Student: A tryptophan stands out on a strand at the binding site of this target, a DUF1857 domain-containing protein from Actinomycetes.

The target sequence is MTVLSWTVPLRRPEDEATPAGLTREGVWRSMRHKAEAPAAFVPYIAECTVLESTDEGMVREIRYSAETRGGGSIRERVVYEPEHGRMTFLPDGDPDVTEIVNEVGEDGEGGFAFTLRGTLSRAADRKALSEPEFLPGISRLFAESLRTIVAATVEEHADAA

The starting 63-residue minibinder is MTIEEKGKIAESIVKEFAAKSNVDFPFRLEIPLSLDFPNTLVIFDNTYKGGKITMSVSIEEVN

The two are predicted to dock like this:
């Protein structure tokens, strides 16, 4: 299976310092908020409706932007594992993406790092190897989402003032 | 296929992906070596571990 992932430390871009107010619990709350209302953070998501929500997860319906995947809708089950700082997104009926994981961990220097990991389907392996722009295209969408999520998380905690 | 031949294919895949992706972040990629060798995985790992960025390339056989 094809897997793409990035791990990025949660640091202020101006000086690479960890925001003073940044805690694991704060990052997790931010992850929950962004999962419930992703349209402001994930460029390829036009709308999101939360259909079910519990402490263990949610079911959401996402409408893609018109430029992405033909502007269709998909239902996702989201699984929360707060003890691991992990949130798993399971798109129902996506032909190319089997799961997406968001995870917060320690950066090894007293701060935190955010991981985005996408696992593709077996069918997508064939596309990744035979279609020159397929994997790079998915990679750019994930990286844009990661960049926005990381920036927003840092900004939410940067104002210790 | 020899280990050396597999290594050349793996290097080509990683180079082409990195060049086309135009992504500023260090990344990890796991991908089948080819359509003919779908159970042979190329693993490129240039990600953040233990406070620093490390880099490795490996080839693994999976069942």

How do they meet?

Tutor: Every structure and effect on binding here comes from a model's predictions, with nothing measured. That tryptophan, target W6, touches binder V23, F25 and F27. Binder R28 and E30 pair their backbones with target S5 and V3, while binder F17 rests against a target helix.

Student: What does F25->M/L29->K/L35->E do to the binder?

Tutor: It becomes a far poorer predicted binder, with no reliable placement. Originally F25 touches target W6, V8, L146 and R147, L29 touches target L4, and L35 touches target R126 and L129. Charges probably suit these largely greasy contacts badly, though the mutations' effects cannot be separated.

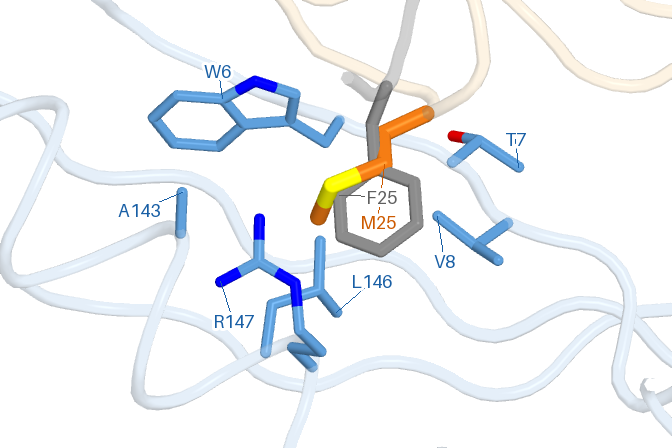
F25->M near target W6, V8, L146 and R147, with the old side chain gray, the new one orange and target residues blue. Here and below, any dashes link polar atoms that lie close in one sampled model; the text counts only contacts that most of the models share.

Student: And K20->I/F27->I/G51->K?

Tutor: This mutant is also a much poorer predicted binder, and its position is uncertain. Beforehand, K20 lies against target P136, F27 against target W6, and G51 makes a backbone hydrogen bond with target D107. Losing an aromatic ring or glycine's flexibility might contribute.

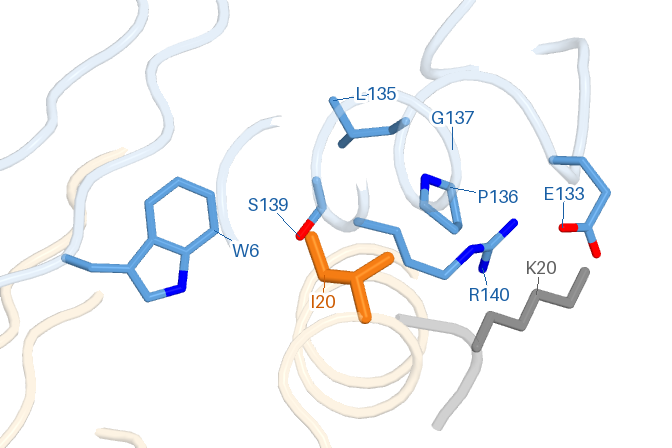
K20->I near target E133, P136 and R140.

Student: What about L35->F alone?

Tutor: That gives a poorer predicted binder. Phenylalanine keeps leucine's contacts with target R126 and L129 and adds S130, but binder I31 loses target L129. The larger ring may displace its neighbor.

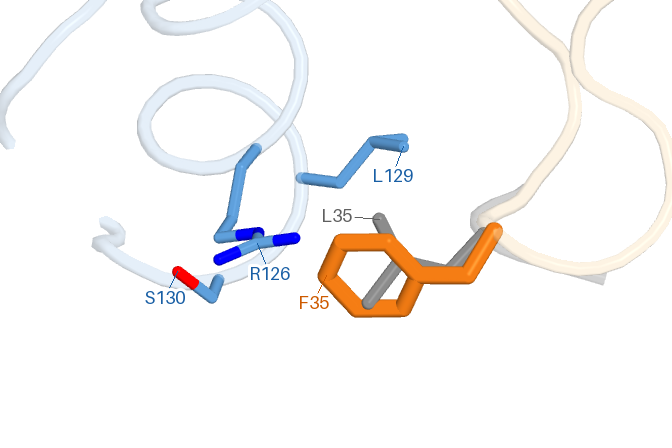
L35->F beside target R126, L129 and S130.

Student: How does K20->I/P32->Y fare?

Tutor: It is a far poorer predicted binder. P32 originally rests on target D125, and K20 has a backbone hydrogen bond to target R140. Without a trustworthy new pose, the contacts cannot say which mutation matters.

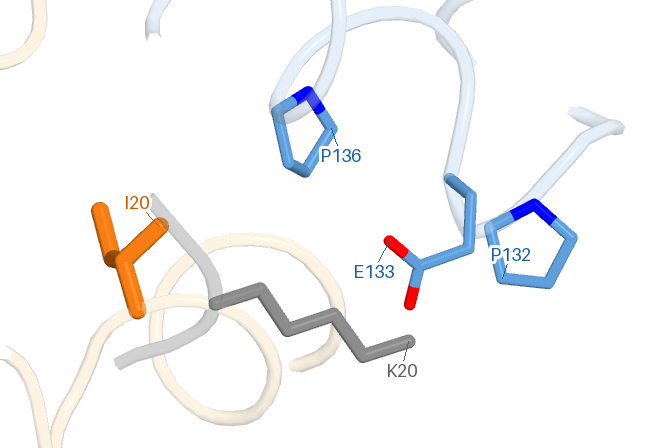
K20->I near target P132, E133 and P136.

Student: And T54->S?

Tutor: Predicted binding is about the same. Neither side chain, on the binder's third strand, makes lasting contact with the target.

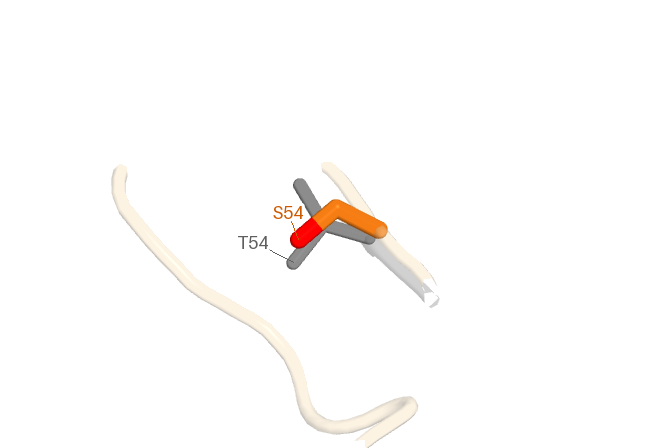
T54->S, with no target residue close enough to draw.

Student: What happens with S21->Q?

Tutor: It is neither a better nor a poorer predicted binder. The loop serine only grazes the target, whereas glutamine hydrogen-bonds to target S139. However, binder K20 loses its bond to target R140 and binder V23 leaves target W6, perhaps cancelling the gain.

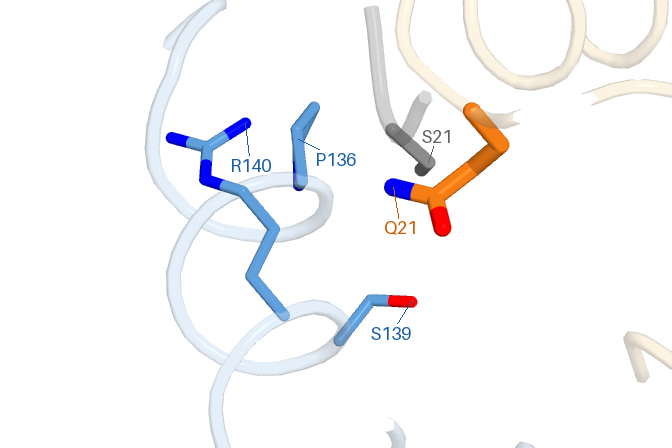
S21->Q beside target P136, S139 and R140.

Student: And E30->F/P32->H/G51->S?

Tutor: A far poorer predicted binder results, with no dependable pose. E30 and P32 normally lie against target V3 and D125, and G51 bonds to target D107. Disturbed strand pairing is one possible cause.

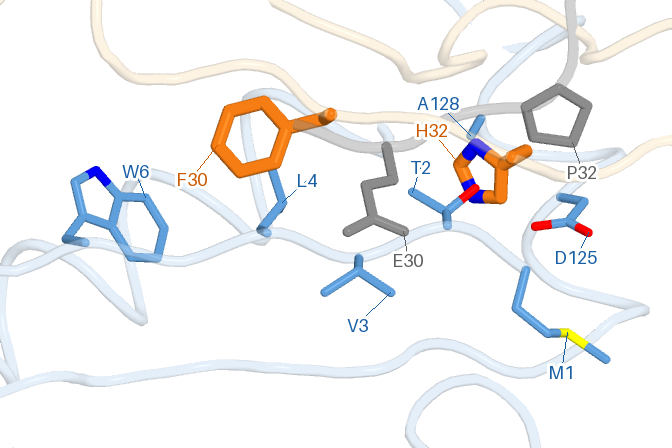
E30->F/P32->H near target T2, V3 and D125.

Student: What does F17->T do?

Tutor: It makes a better predicted binder, replacing the start as the best design so far. Threonine keeps target L135 and P136 but gives up L4 and S139. Binder I13 gains target L129, and binder S21 and P26 hydrogen-bond to target S139 and T7, although binder I31 loses target L129 and binder Y48 loses target R11. A smaller residue may let the helix and strand settle better in this pose.

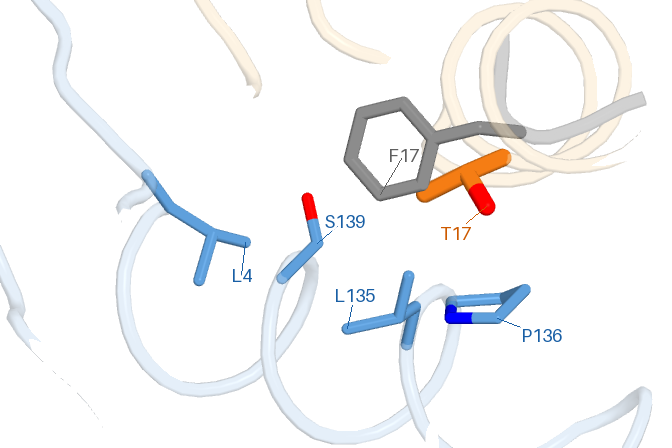
F17->T beside target L4, L135, P136 and S139.

Student: Building on that, what about F37->N/F44->Y?

Tutor: The mutant is a much poorer predicted binder and cannot be placed confidently. Neither loop F37 nor strand F44 steadily touches the target, so any cause may lie within the binder's fold.

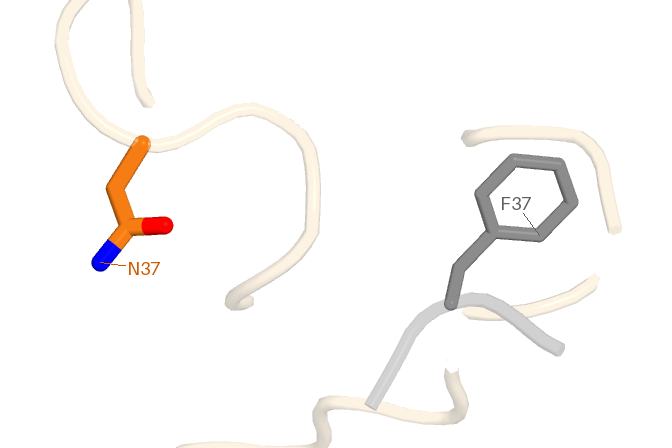
F37->N, with no target residue in drawing range.

Student: And P32->W?

Tutor: That alone makes a far poorer predicted binder, lacking a reliable pose. Proline's compact ring sits against target D125 and constrains the binder's backbone. Tryptophan, like the earlier tyrosine and histidine, may fit that spot badly.

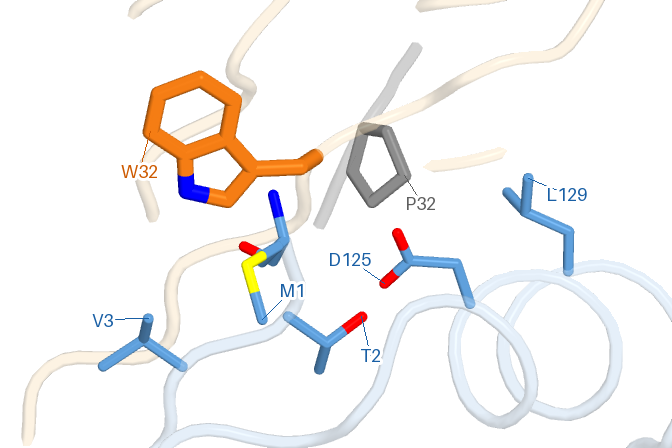
P32->W near target V3, D125 and L129.

Student: How about T47->V?

Tutor: It is a comparable predicted binder. This second-strand position has no steady target contact, with or without its hydroxyl.

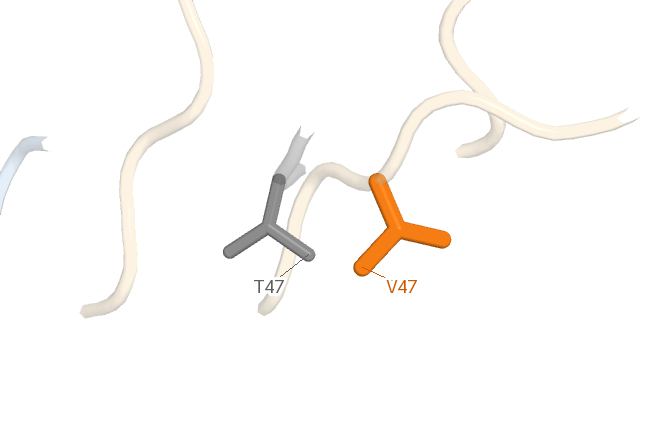
T47->V, with no target residue near enough to show.

Student: And N22->Y/P32->M?

Tutor: This is a far poorer predicted binder. Loop position 22 loses its backbone bond to target R147, and the pose shifts. M32 pairs with target V3 instead of touching D125, and binder R28 replaces P26 opposite target T7. The strand appears to slip, suggesting that proline helps set its alignment.

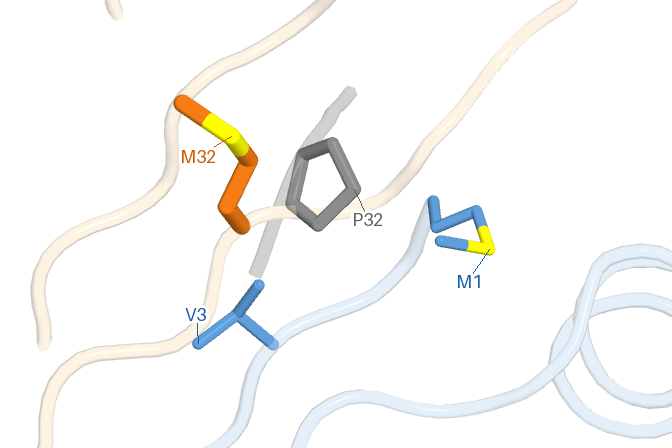
P32->M beside target M1 and V3.

Student: What does F37->N do by itself?

Tutor: Predicted binding is essentially unchanged, and neither residue holds a target contact. That points to F44->Y, or the combination, as the earlier pair's problem.

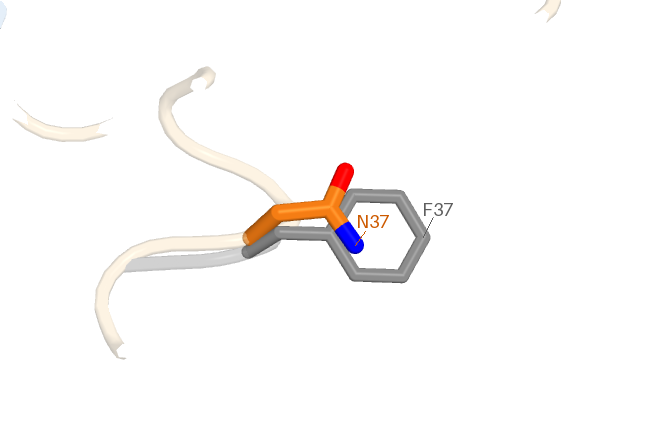
F37->N, with no target residue close enough to appear.

Student: What about R28->K/I31->F?

Tutor: The pair yields a much poorer predicted binder. K28 retains the backbone bond with target S5, and F31 keeps target T2 while adding L129. But binder K20 loses a salt bridge with target E133, and binder F25 and L29 lose target R147 and L135, respectively. Extra bulk may unsettle the wider interface.

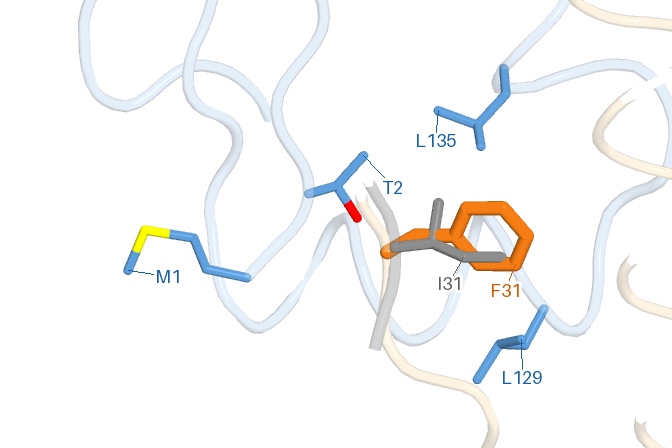
I31->F beside target T2, L129 and L135.

Student: And K8->E/T54->S?

Tutor: It is a far better predicted binder and becomes the best design so far. Neither position steadily touches the target before or after, yet the pose shifts. Binder I9 takes over target L135 and P136 from binder T17, and binder M1 replaces I13 against target L129. Since T54->S alone is neutral in the starting design, the helix's charge reversal may be responsible, but the contacts do not explain how.

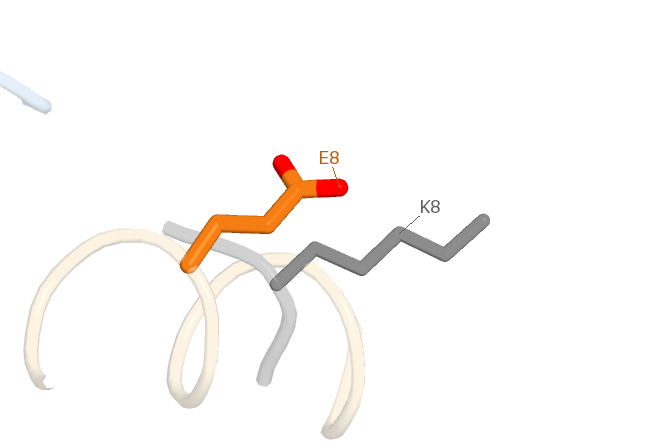
K8->E, with no target residue within drawing distance.

Student: From there, what does T17->F/N39->D/N46->L do?

Tutor: It gives a better predicted binder, and all three mutations carry forward. In the shifted pose T17 hydrogen-bonds to target W6, whereas phenylalanine nestles among target W6, V8, A143, L146 and R147. These new surroundings may suit the ring better than its original ones. Loop D39 adds a salt bridge with target R122, while position 46 still has no steady contact. No single mutation can take the credit.

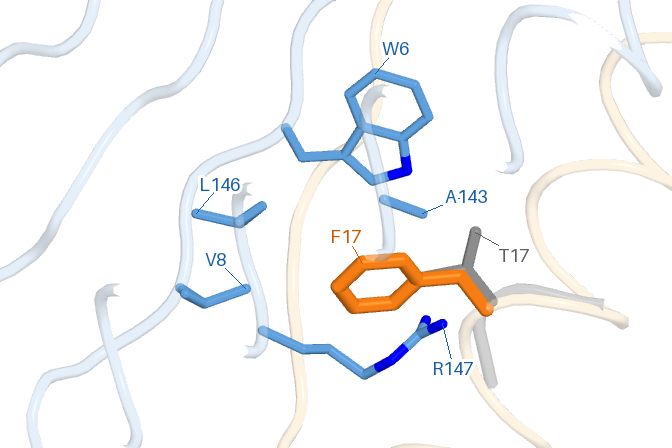
T17->F among target W6, V8, A143, L146 and R147.

Student: And I13->Y?

Tutor: That mutant is a far poorer predicted binder. Isoleucine, on the binder's helix, fits against target W6, L135, P136 and S139. Tyrosine trades target W6 for L4 and hydrogen-bonds to the backbone of target L135, but binder I9, V23 and L29 lose target P136, V8 and L135, respectively. The ring probably crowds a snug site.

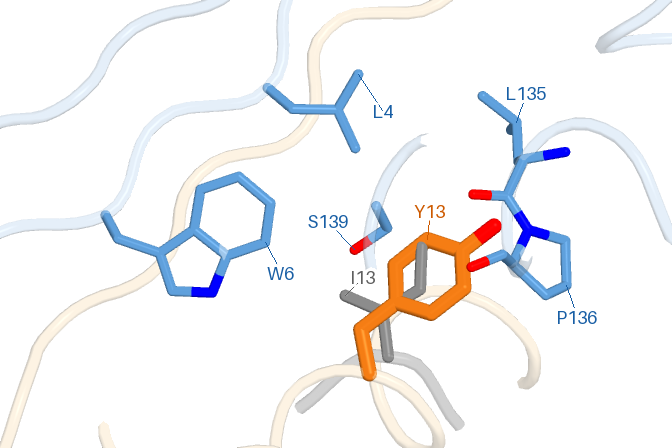
I13->Y beside target L4, W6, L135, P136 and S139.

Student: Which design is best overall?

Tutor: The one carrying K8->E/N39->D/N46->L/T54->S, with F17 restored. It is a far better predicted binder than the start, with a confidently modelled interface.

Its sequence is MTIEEKGEIAESIVKEFAAKSNVDFPFRLEIPLSLDFPDTLVIFDLTYKGGKISMSVSIEEVN

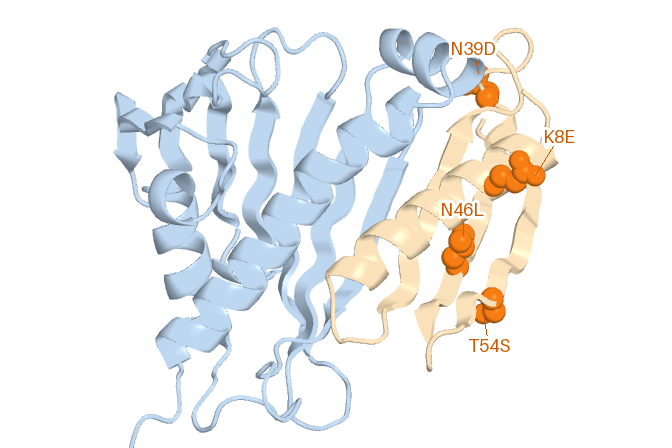
The final complex, with the target pale blue, the binder pale orange and side chains differing from the start as orange spheres.

Student: So what does this target want from a binder?

Tutor: The predictions favor a strand whose P26, R28 and E30 pair backbones with target T7, S5 and V3, and hydrophobic side chains around target W6: aromatic at binder 17, 25 and 27 in the final pose, and isoleucine at 13. Aliphatic binder I9 and L29 cover target L135, and binder I31 and L35 cover target L129. At the rim, acidic binder E16 and D39 meet target R140 and R122.

They also favor keeping binder P32, avoiding aromatic bulk at 13 and 35 and, less certainly, avoiding a ring at 31 or charges at 29 and 35. Judge any added contact by what it displaces elsewhere.